# Design review: a minibinder for a NADAR domain-containing protein

The site on the NADAR domain-containing protein from Dictyostelium purpureum posed a problem of mixed chemistry. Its mostly helical surface placed hydrophobic side chains among charges of both signs, so a binder had to cover the former while leaving the latter with partners or water. All structures here were computed, and every binding outcome was predicted from them rather than measured.

Target sequence: MSTNLFLNQEWSLNEILPQIKTNSGELKFYSQGQDFYEFTNFYESPFNLDGKLWTTSEHYFQAQKFSPDQALIELVRNLPSPREAFNFTRIPDLQKDIRKDWQEVKYTIMCDALFAKFTQNNHLRKLLLSTDDMKLIENSPVDYYWGEGKDGTGENKLGEILMELRRNLKTSPSL

Starting 79-residue binder: MIKEFEIESLLGLKIRGKTYFQVELLLIDEDGEERFQGINFPDEIVKELEKLPPEERKKFVFELIEKEGVEKFIEKYGQ

Computed backbone of the complex, before any changes:
Amino acid sequence: MSTNLFLNQEWSLNEILPQIKTNSGELKFYSQGQDFYEFTNFYESPFNLDGKLWTTSEHYFQAQKFSPDQALIELVRNLPSPREAFNFTRIPDLQKDIRKDWQEVKYTIMCDALFAKFTQNNHLRKLLLSTDDMKLIENSPVDYYWGEGKDGTGENKLGEILMELRRNLKTSPSL
Amino acid sequence: MIKEFEIESLLGLKIRGKTYFQVELLLIDEDGEERFQGINFPDEIVKELEKLPPEERKKFVFELIEKEGVEKFIEKYGQ
């Protein structure tokens, strides 16, 4: 006889939404301990992609810098934290091993990682949908491509992907 | 301005026969704001770490950074 006590409790959007706060219809996320840290690439959110289990989207993103070198990909995948994955790809001796087309593919690779992360983790799917149509902003003080940067002029590509994913999930819900 | 730092982790890696060491620092400024800083050590520091028993490596790294000054050390080796 199998019992699953979690099937008798459902998350409610009202239980998720009461703490959403913004000054201009914006939702900013970045630091551990901040609301919506789950949207960052550092949040532990296991997912399957490329036939392998990934602990975080950061591990996946950083590992793809070394495609098609499966030995380096596996090394990054098994690092103990997303911070070590981040630091690994910045080892000077390894810069020559980074794929030459990285700048051309990094956006698509992030899209693939976030799609897997948010569609394979139901609590994250629900959390993303609970932000309705708010502008999502990675409040990174240093990243001007993925985040808004220190002065808010960054491209916020991570927020853009999340908002596009949210839109797609609303128009094509999987029940 | 960095008021203090802590070693969050010190990781040794062997890649194609070569040893690397990485430290992750927690930096605390005068306002108490925290941020992380990764450092990949150059070969000369890696050689010194390899000479030490693993349990002495964090102390060595802490003293090395403290002696040079954490801001100068990060400027030199930070990422």

The binder faced the site with three strands. Its Leu13 and Ile15 lay against target Phe88, while its Arg16, Lys18 and Glu24 formed salt bridges with target Asp97, Asp93 and Arg83, respectively.

## 1. Gly38Ala

With Gly38Ala, the binder was predicted to underperform the starting design. On the third strand, either residue only grazed target Asn87, but binder Asn40 lost its hydrogen bond to the Asn87 backbone. There may have been little room for even a methyl group, and glycine stayed.

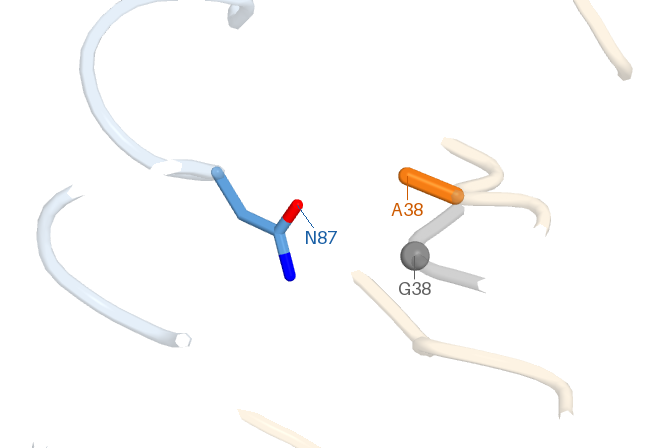
Gly38Ala beside target Asn87, with the old residue in gray, the new in orange and the target in blue. In every panel, a dashed line is a polar contact in that particular model; some don't hold up in repeat predictions, and the text doesn't count them.

## 2. Glu24Asp

The mutation was Glu24Asp, and the computed verdict was stabilizing for binding. Like glutamate, this second-strand aspartate rested against target Arg83, formed a salt bridge with it and hydrogen-bonded to target Asn87. The unchanged contacts did not explain the gain, though a shorter side chain generally gives up less freedom on binding. This became the best design so far.

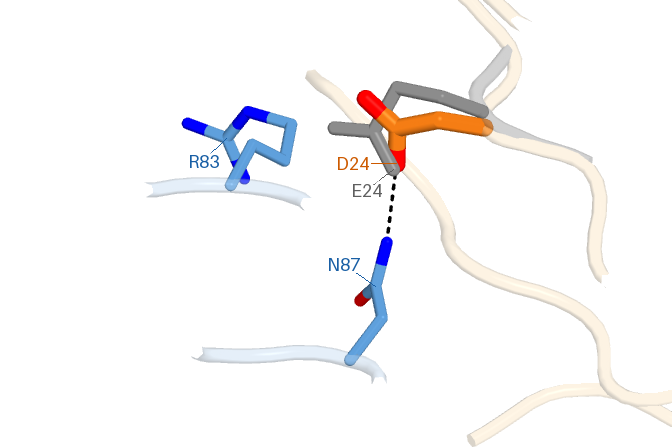
Glu24Asp with target Arg83 and Asn87.

## 3. Phe36His and Asn40Asp

With Phe36His and Asn40Asp included, the binder was expected to outbind the best design so far by a wide margin. On the third strand, His36 kept the contact with target Arg83, and Asp40 reached target Pro92 as well as Ile91. Binder Gln22 gained contact with Ile91 and binder Gln79 hydrogen-bonded to the backbone of target Asn87, although binder Asp24 lost its salt bridge. A closer overall fit was plausible, but neither mutation could be credited alone. Both were carried forward.

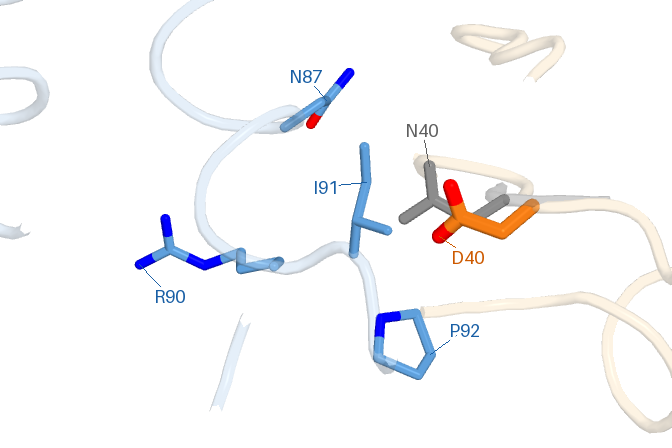
Asn40Asp with target Asn87, Arg90, Ile91 and Pro92.

## 4. Leu11Asn, Lys14Asp, Arg16Leu and Asp24Ser

Assessed together, Leu11Asn, Lys14Asp, Arg16Leu and Asp24Ser left predicted binding far below the best design so far. The binder could not be placed reliably, so its new contacts were unknown. Leucine could not replace Arg16's salt bridge to target Asp97, and asparagine offered less nonpolar surface where Leu11 had met target Pro80 and Glu84. Either might have contributed, and all four mutations were dropped.

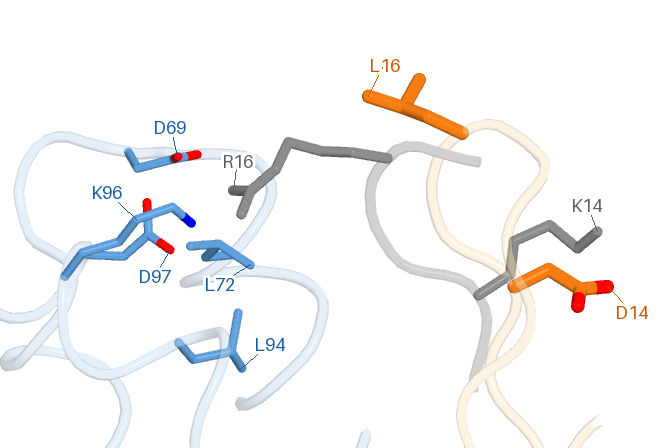
Arg16Leu and Lys14Asp overlaid on the earlier pose, near target Asp69, Leu72, Lys96 and Asp97.

## 5. Leu11Phe and Gln79Tyr

For Leu11Phe with Gln79Tyr, the modelled effect on binding was destabilizing. First-strand Phe11 exchanged target Pro80 for Leu79 while staying against Glu84. At the binder's C-terminus, Tyr79 spread across target Arg90, Ile91 and Pro92 but gave up the hydrogen bond to Asn87. Binder Gln22 and Asp24 also lost their bonds to Asn87, and a new one from Gln22 to the Glu84 backbone apparently did not compensate. Neither mutation was kept.

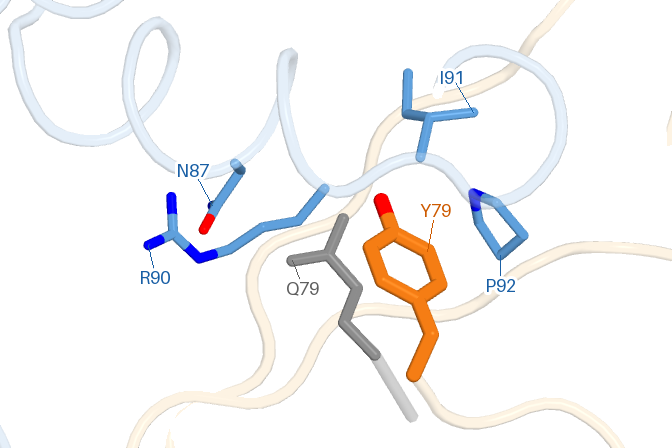
Gln79Tyr with target Asn87, Arg90, Ile91 and Pro92.

## 6. Leu11Ile, Tyr20His, Phe41Leu and Glu75Lys

Carrying Leu11Ile, Tyr20His, Phe41Leu and Glu75Lys, the binder was predicted to outbind the best design so far. Ile11 still met target Glu84 but no longer Pro80. Second-strand His20 only brushed target Ile91 and Asp93, losing tyrosine's hydrogen bond to the latter. Leu41, in a loop, and Lys75, in a helix, made no lasting contact with the target. Binder Gln22 also left target Asn87, and binder Asp40 left Pro92. These thinner contacts did not explain the improvement, and all four mutations were carried forward.

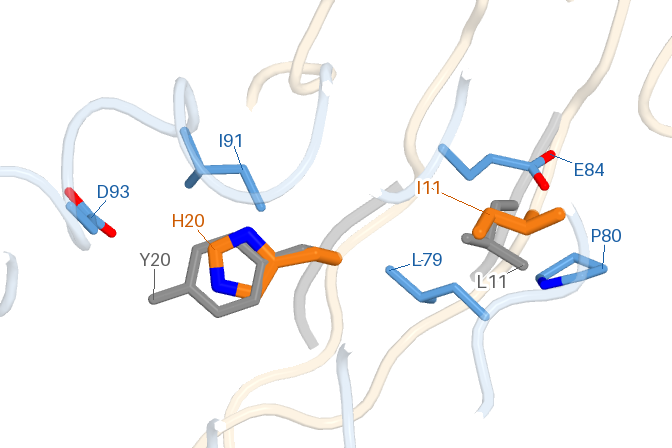
Leu11Ile and Tyr20His with target Leu79, Pro80, Glu84, Ile91 and Asp93.

## 7. His36Tyr and Gly38Thr

When His36Tyr and Gly38Thr were assessed, predicted binding fell far short of the best design so far. No dependable complex emerged. Both mutations added bulk to the third strand, opposite target Arg83 and Asn87. Crowding at binder position 38 would agree with the alanine result, but tyrosine could have shared the blame. The pair was discarded.

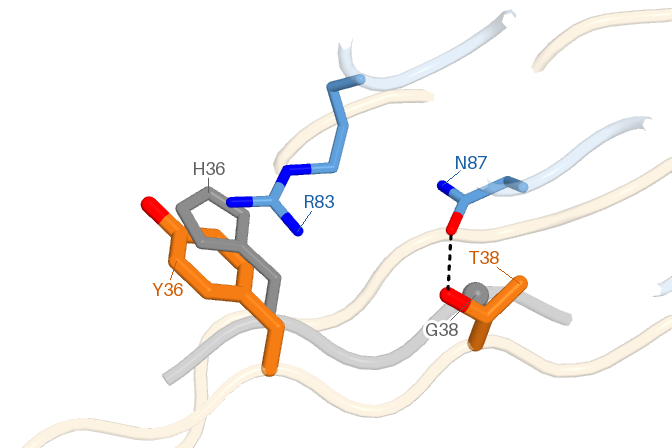
His36Tyr and Gly38Thr with target Arg83 and Asn87.

## 8. His20Phe

His20Phe was computed to be destabilizing for binding. Phenylalanine settled against target Ile91 and Asp93, and contacts elsewhere with target Asn87 and Pro92 returned. The ring may have screened Asp93 from water without offering the polar group that tyrosine or histidine could. His20 stayed.

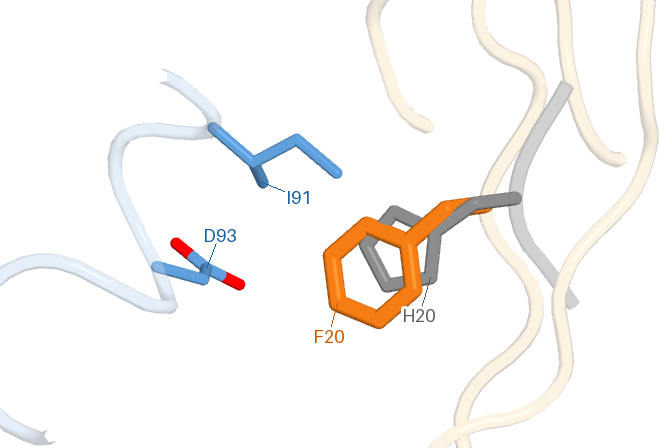
His20Phe with target Ile91 and Asp93.

## 9. Asp24Glu

With the reversion Asp24Glu in place, the binder was expected to trail the best design so far by a large margin. Glutamate regained the salt bridge to target Arg83 and kept the hydrogen bond to target Asn87, so the contacts did not explain the loss. Aspartate, now preferred in two backgrounds, was retained, its shorter reach perhaps fitting this spot with less strain.

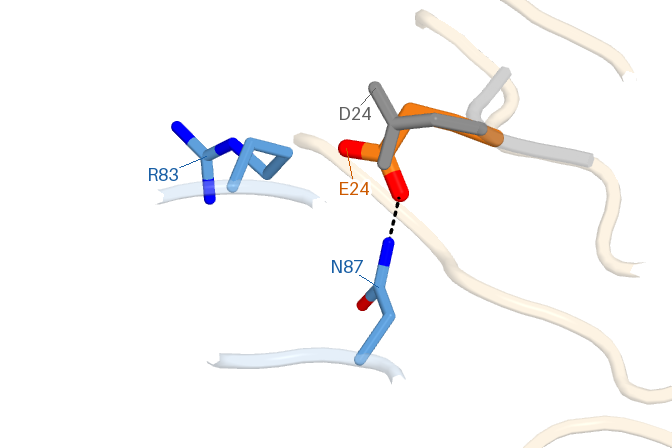
Asp24Glu with target Arg83 and Asn87.

## 10. Gln22Arg

Gln22Arg gave a binder predicted to greatly underperform the best design so far. The second-strand glutamine had lain against target Ile91, whereas the variant had no trustworthy placement. Arginine's length, or its charge near target Arg90, may have been responsible. Gln22 was kept.

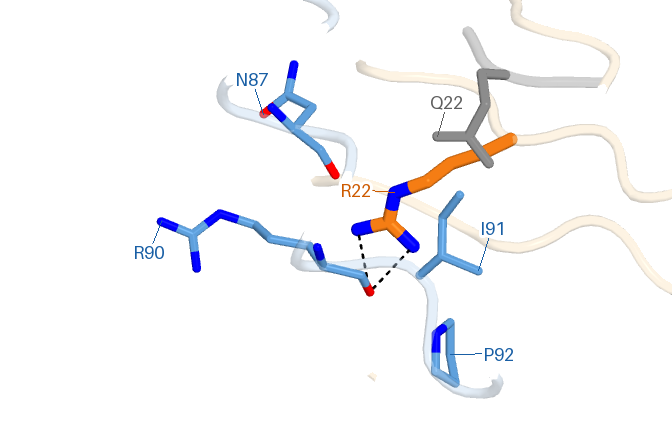
Gln22Arg with target Asn87, Arg90, Ile91 and Pro92.

## 11. Val23Gln

For Val23Gln, the computed verdict was about neutral for binding. Both side chains at this second-strand position scarcely reached target Asn87, which probably explained the tolerance. Valine remained.

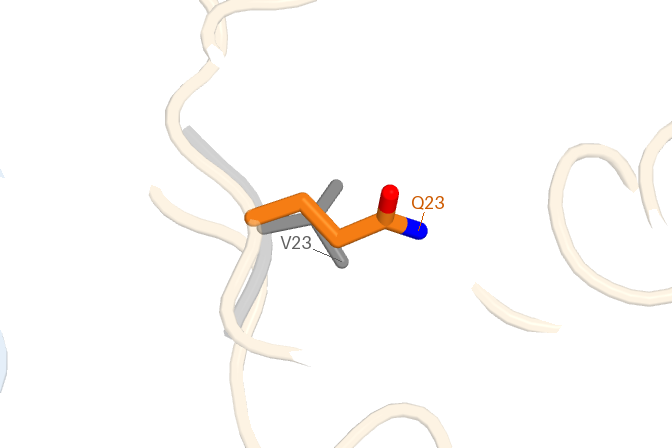
Val23Gln, with no target residue near enough to be drawn.

## 12. Ile11Leu, Arg16Leu, Asp24Ser and Asp40Tyr

With Ile11Leu, Arg16Leu, Asp24Ser and Asp40Tyr included, expected binding dropped far below the best design so far. The modelled arrangement was too uncertain to interpret. Leu11 had been accommodated earlier, so likelier causes were the lost charges facing target Asp97 and Arg83, or the large ring beside target Ile91. None was adopted.

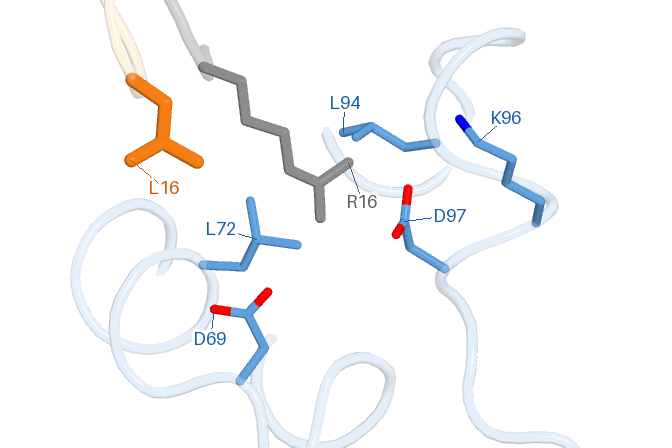
Arg16Leu overlaid on the earlier pose, near target Leu94, Lys96 and Asp97.

## 13. Arg16Tyr

Assessed alone, Arg16Tyr was predicted to bind far less well than the best design so far. In the loop after the first strand, tyrosine touched target Asp97 and hydrogen-bonded to it, replacing the salt bridge. This suggested that the charge pair was worth more than relief from the like charge of nearby target Lys96. Arg16 stayed.

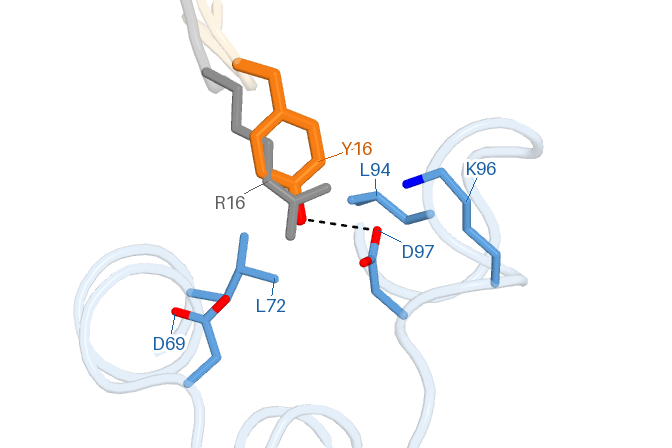
Arg16Tyr with target Leu94, Lys96 and Asp97.

## 14. Ser9Gln, Lys14Asn, Arg16Met and Lys18Glu

The combination of Ser9Gln, Lys14Asn, Arg16Met and Lys18Glu was modelled as strongly destabilizing for binding. No reliable binding mode was found. The mutations removed the positive partners of target Asp97 and Asp93, put a like charge where Lys18 had met Asp93, and replaced the serine that hydrogen-bonded to target Glu84. Charge mismatch was a plausible cause, and the set was dropped.

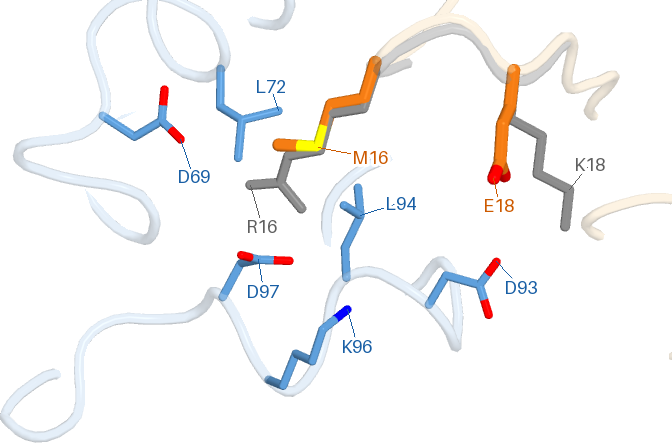
Arg16Met and Lys18Glu overlaid on the earlier pose, near target Asp93, Lys96 and Asp97.

## 15. Ile11Pro, Ile15Ser, Val23Ile and Asp40Asn

Bearing Ile11Pro, Ile15Ser, Val23Ile and Asp40Asn, the binder was expected to fall far behind the best design so far. Its position on the target was unresolved. Proline could have distorted the first strand, while serine removed the hydrophobic side chain covering target Phe88 and Leu94. The effects could not be separated, and nothing was carried forward.

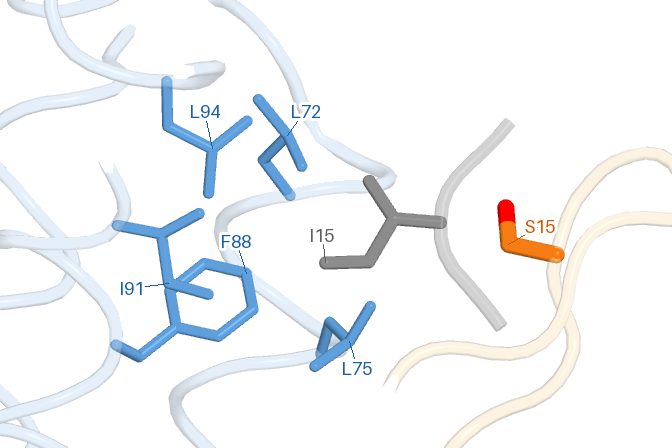
Ile15Ser overlaid on the earlier pose, near target Phe88, Ile91 and Leu94.

## 16. Leu13His and Arg16Ala

With Leu13His and Arg16Ala, the predicted binding was far poorer than that of the best design so far. The complex could not be modelled with confidence. Histidine brought polarity to a first-strand position facing target Phe88, and alanine could not pair with target Asp97. Either might have sufficed, and both were discarded.

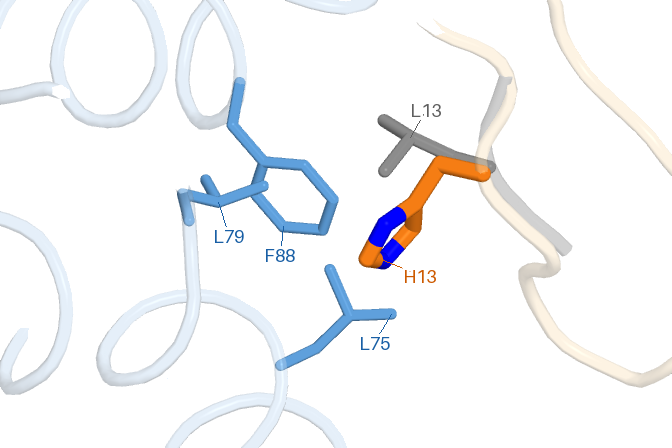
Leu13His overlaid on the earlier pose, near target Leu75, Leu79 and Phe88.

## 17. Ile15Tyr, Arg16His, Asp24Leu and Gln79Met

For Ile15Tyr, Arg16His, Asp24Leu and Gln79Met, the computed verdict was strongly destabilizing for binding. Tyr15 added contact with target Leu75, and His16 hydrogen-bonded to target Asp93 and Asp97, but the salt bridges to both aspartates disappeared. Leu24 and Met79 touched target Arg83 and Ile91, respectively, while losing the hydrogen bonds to target Asn87. The new contacts apparently did not repay these polar losses, and the set was not kept.

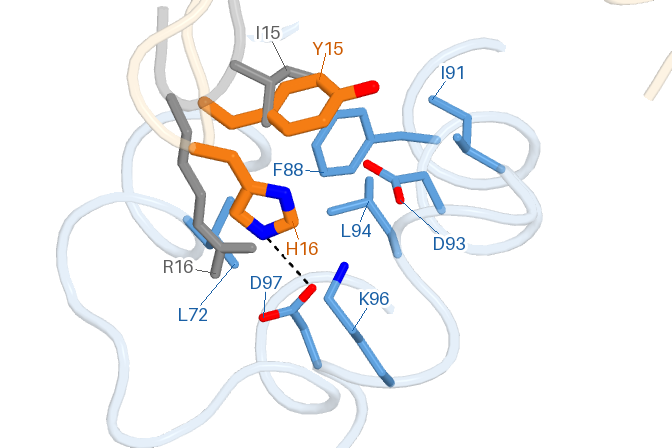
Ile15Tyr and Arg16His with target Phe88, Asp93, Leu94 and Asp97.

## The final design and what the target favored

Design 6 was the best overall, with a confidently modelled interface and predicted binding far better than the start. It carried Leu11Ile, Tyr20His, Glu24Asp, Phe36His, Asn40Asp, Phe41Leu and Glu75Lys.

Final sequence: MIKEFEIESLIGLKIRGKTHFQVDLLLIDEDGEERHQGIDLPDEIVKELEKLPPEERKKFVFELIEKEGVEKFIKKYGQ

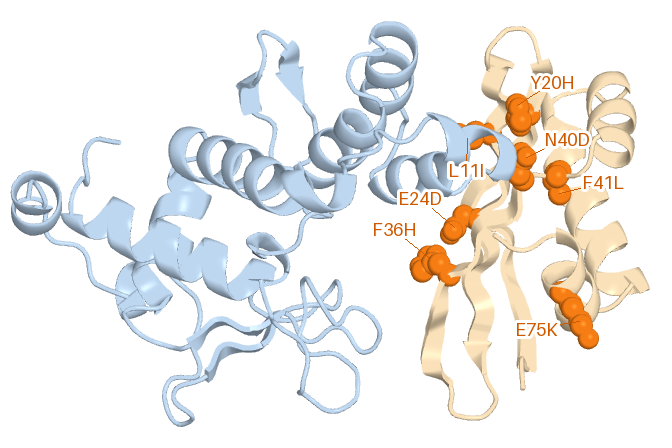
The final complex, with the target in pale blue, the binder in pale orange and side chains that differ from the start as orange spheres.

The predictions favored a binder with hydrophobic Leu13 and Ile15 over target Phe88, beside positive Arg16 and Lys18 paired with target Asp97 and Asp93. Binder Asp24 and Gln79 supplied hydrogen bonds to target Asn87. The binder's Ser9 and Ile11 met target Glu84, its His36 met Arg83, and its Gln22 and Asp40 met Ile91.

Single mutations gave the firmest support to arginine at binder position 16, the short acid at 24 and glutamine over arginine at 22, followed by histidine over phenylalanine at 20 and glycine at 38. The other interface preferences rested on contacts and grouped mutations. The predictions argued against removing the positive charges facing the target's aspartates, putting polar residues over Phe88, and enlarging binder positions 22, 24 or 38, even when, as at 24, the longer side chain gained a salt bridge.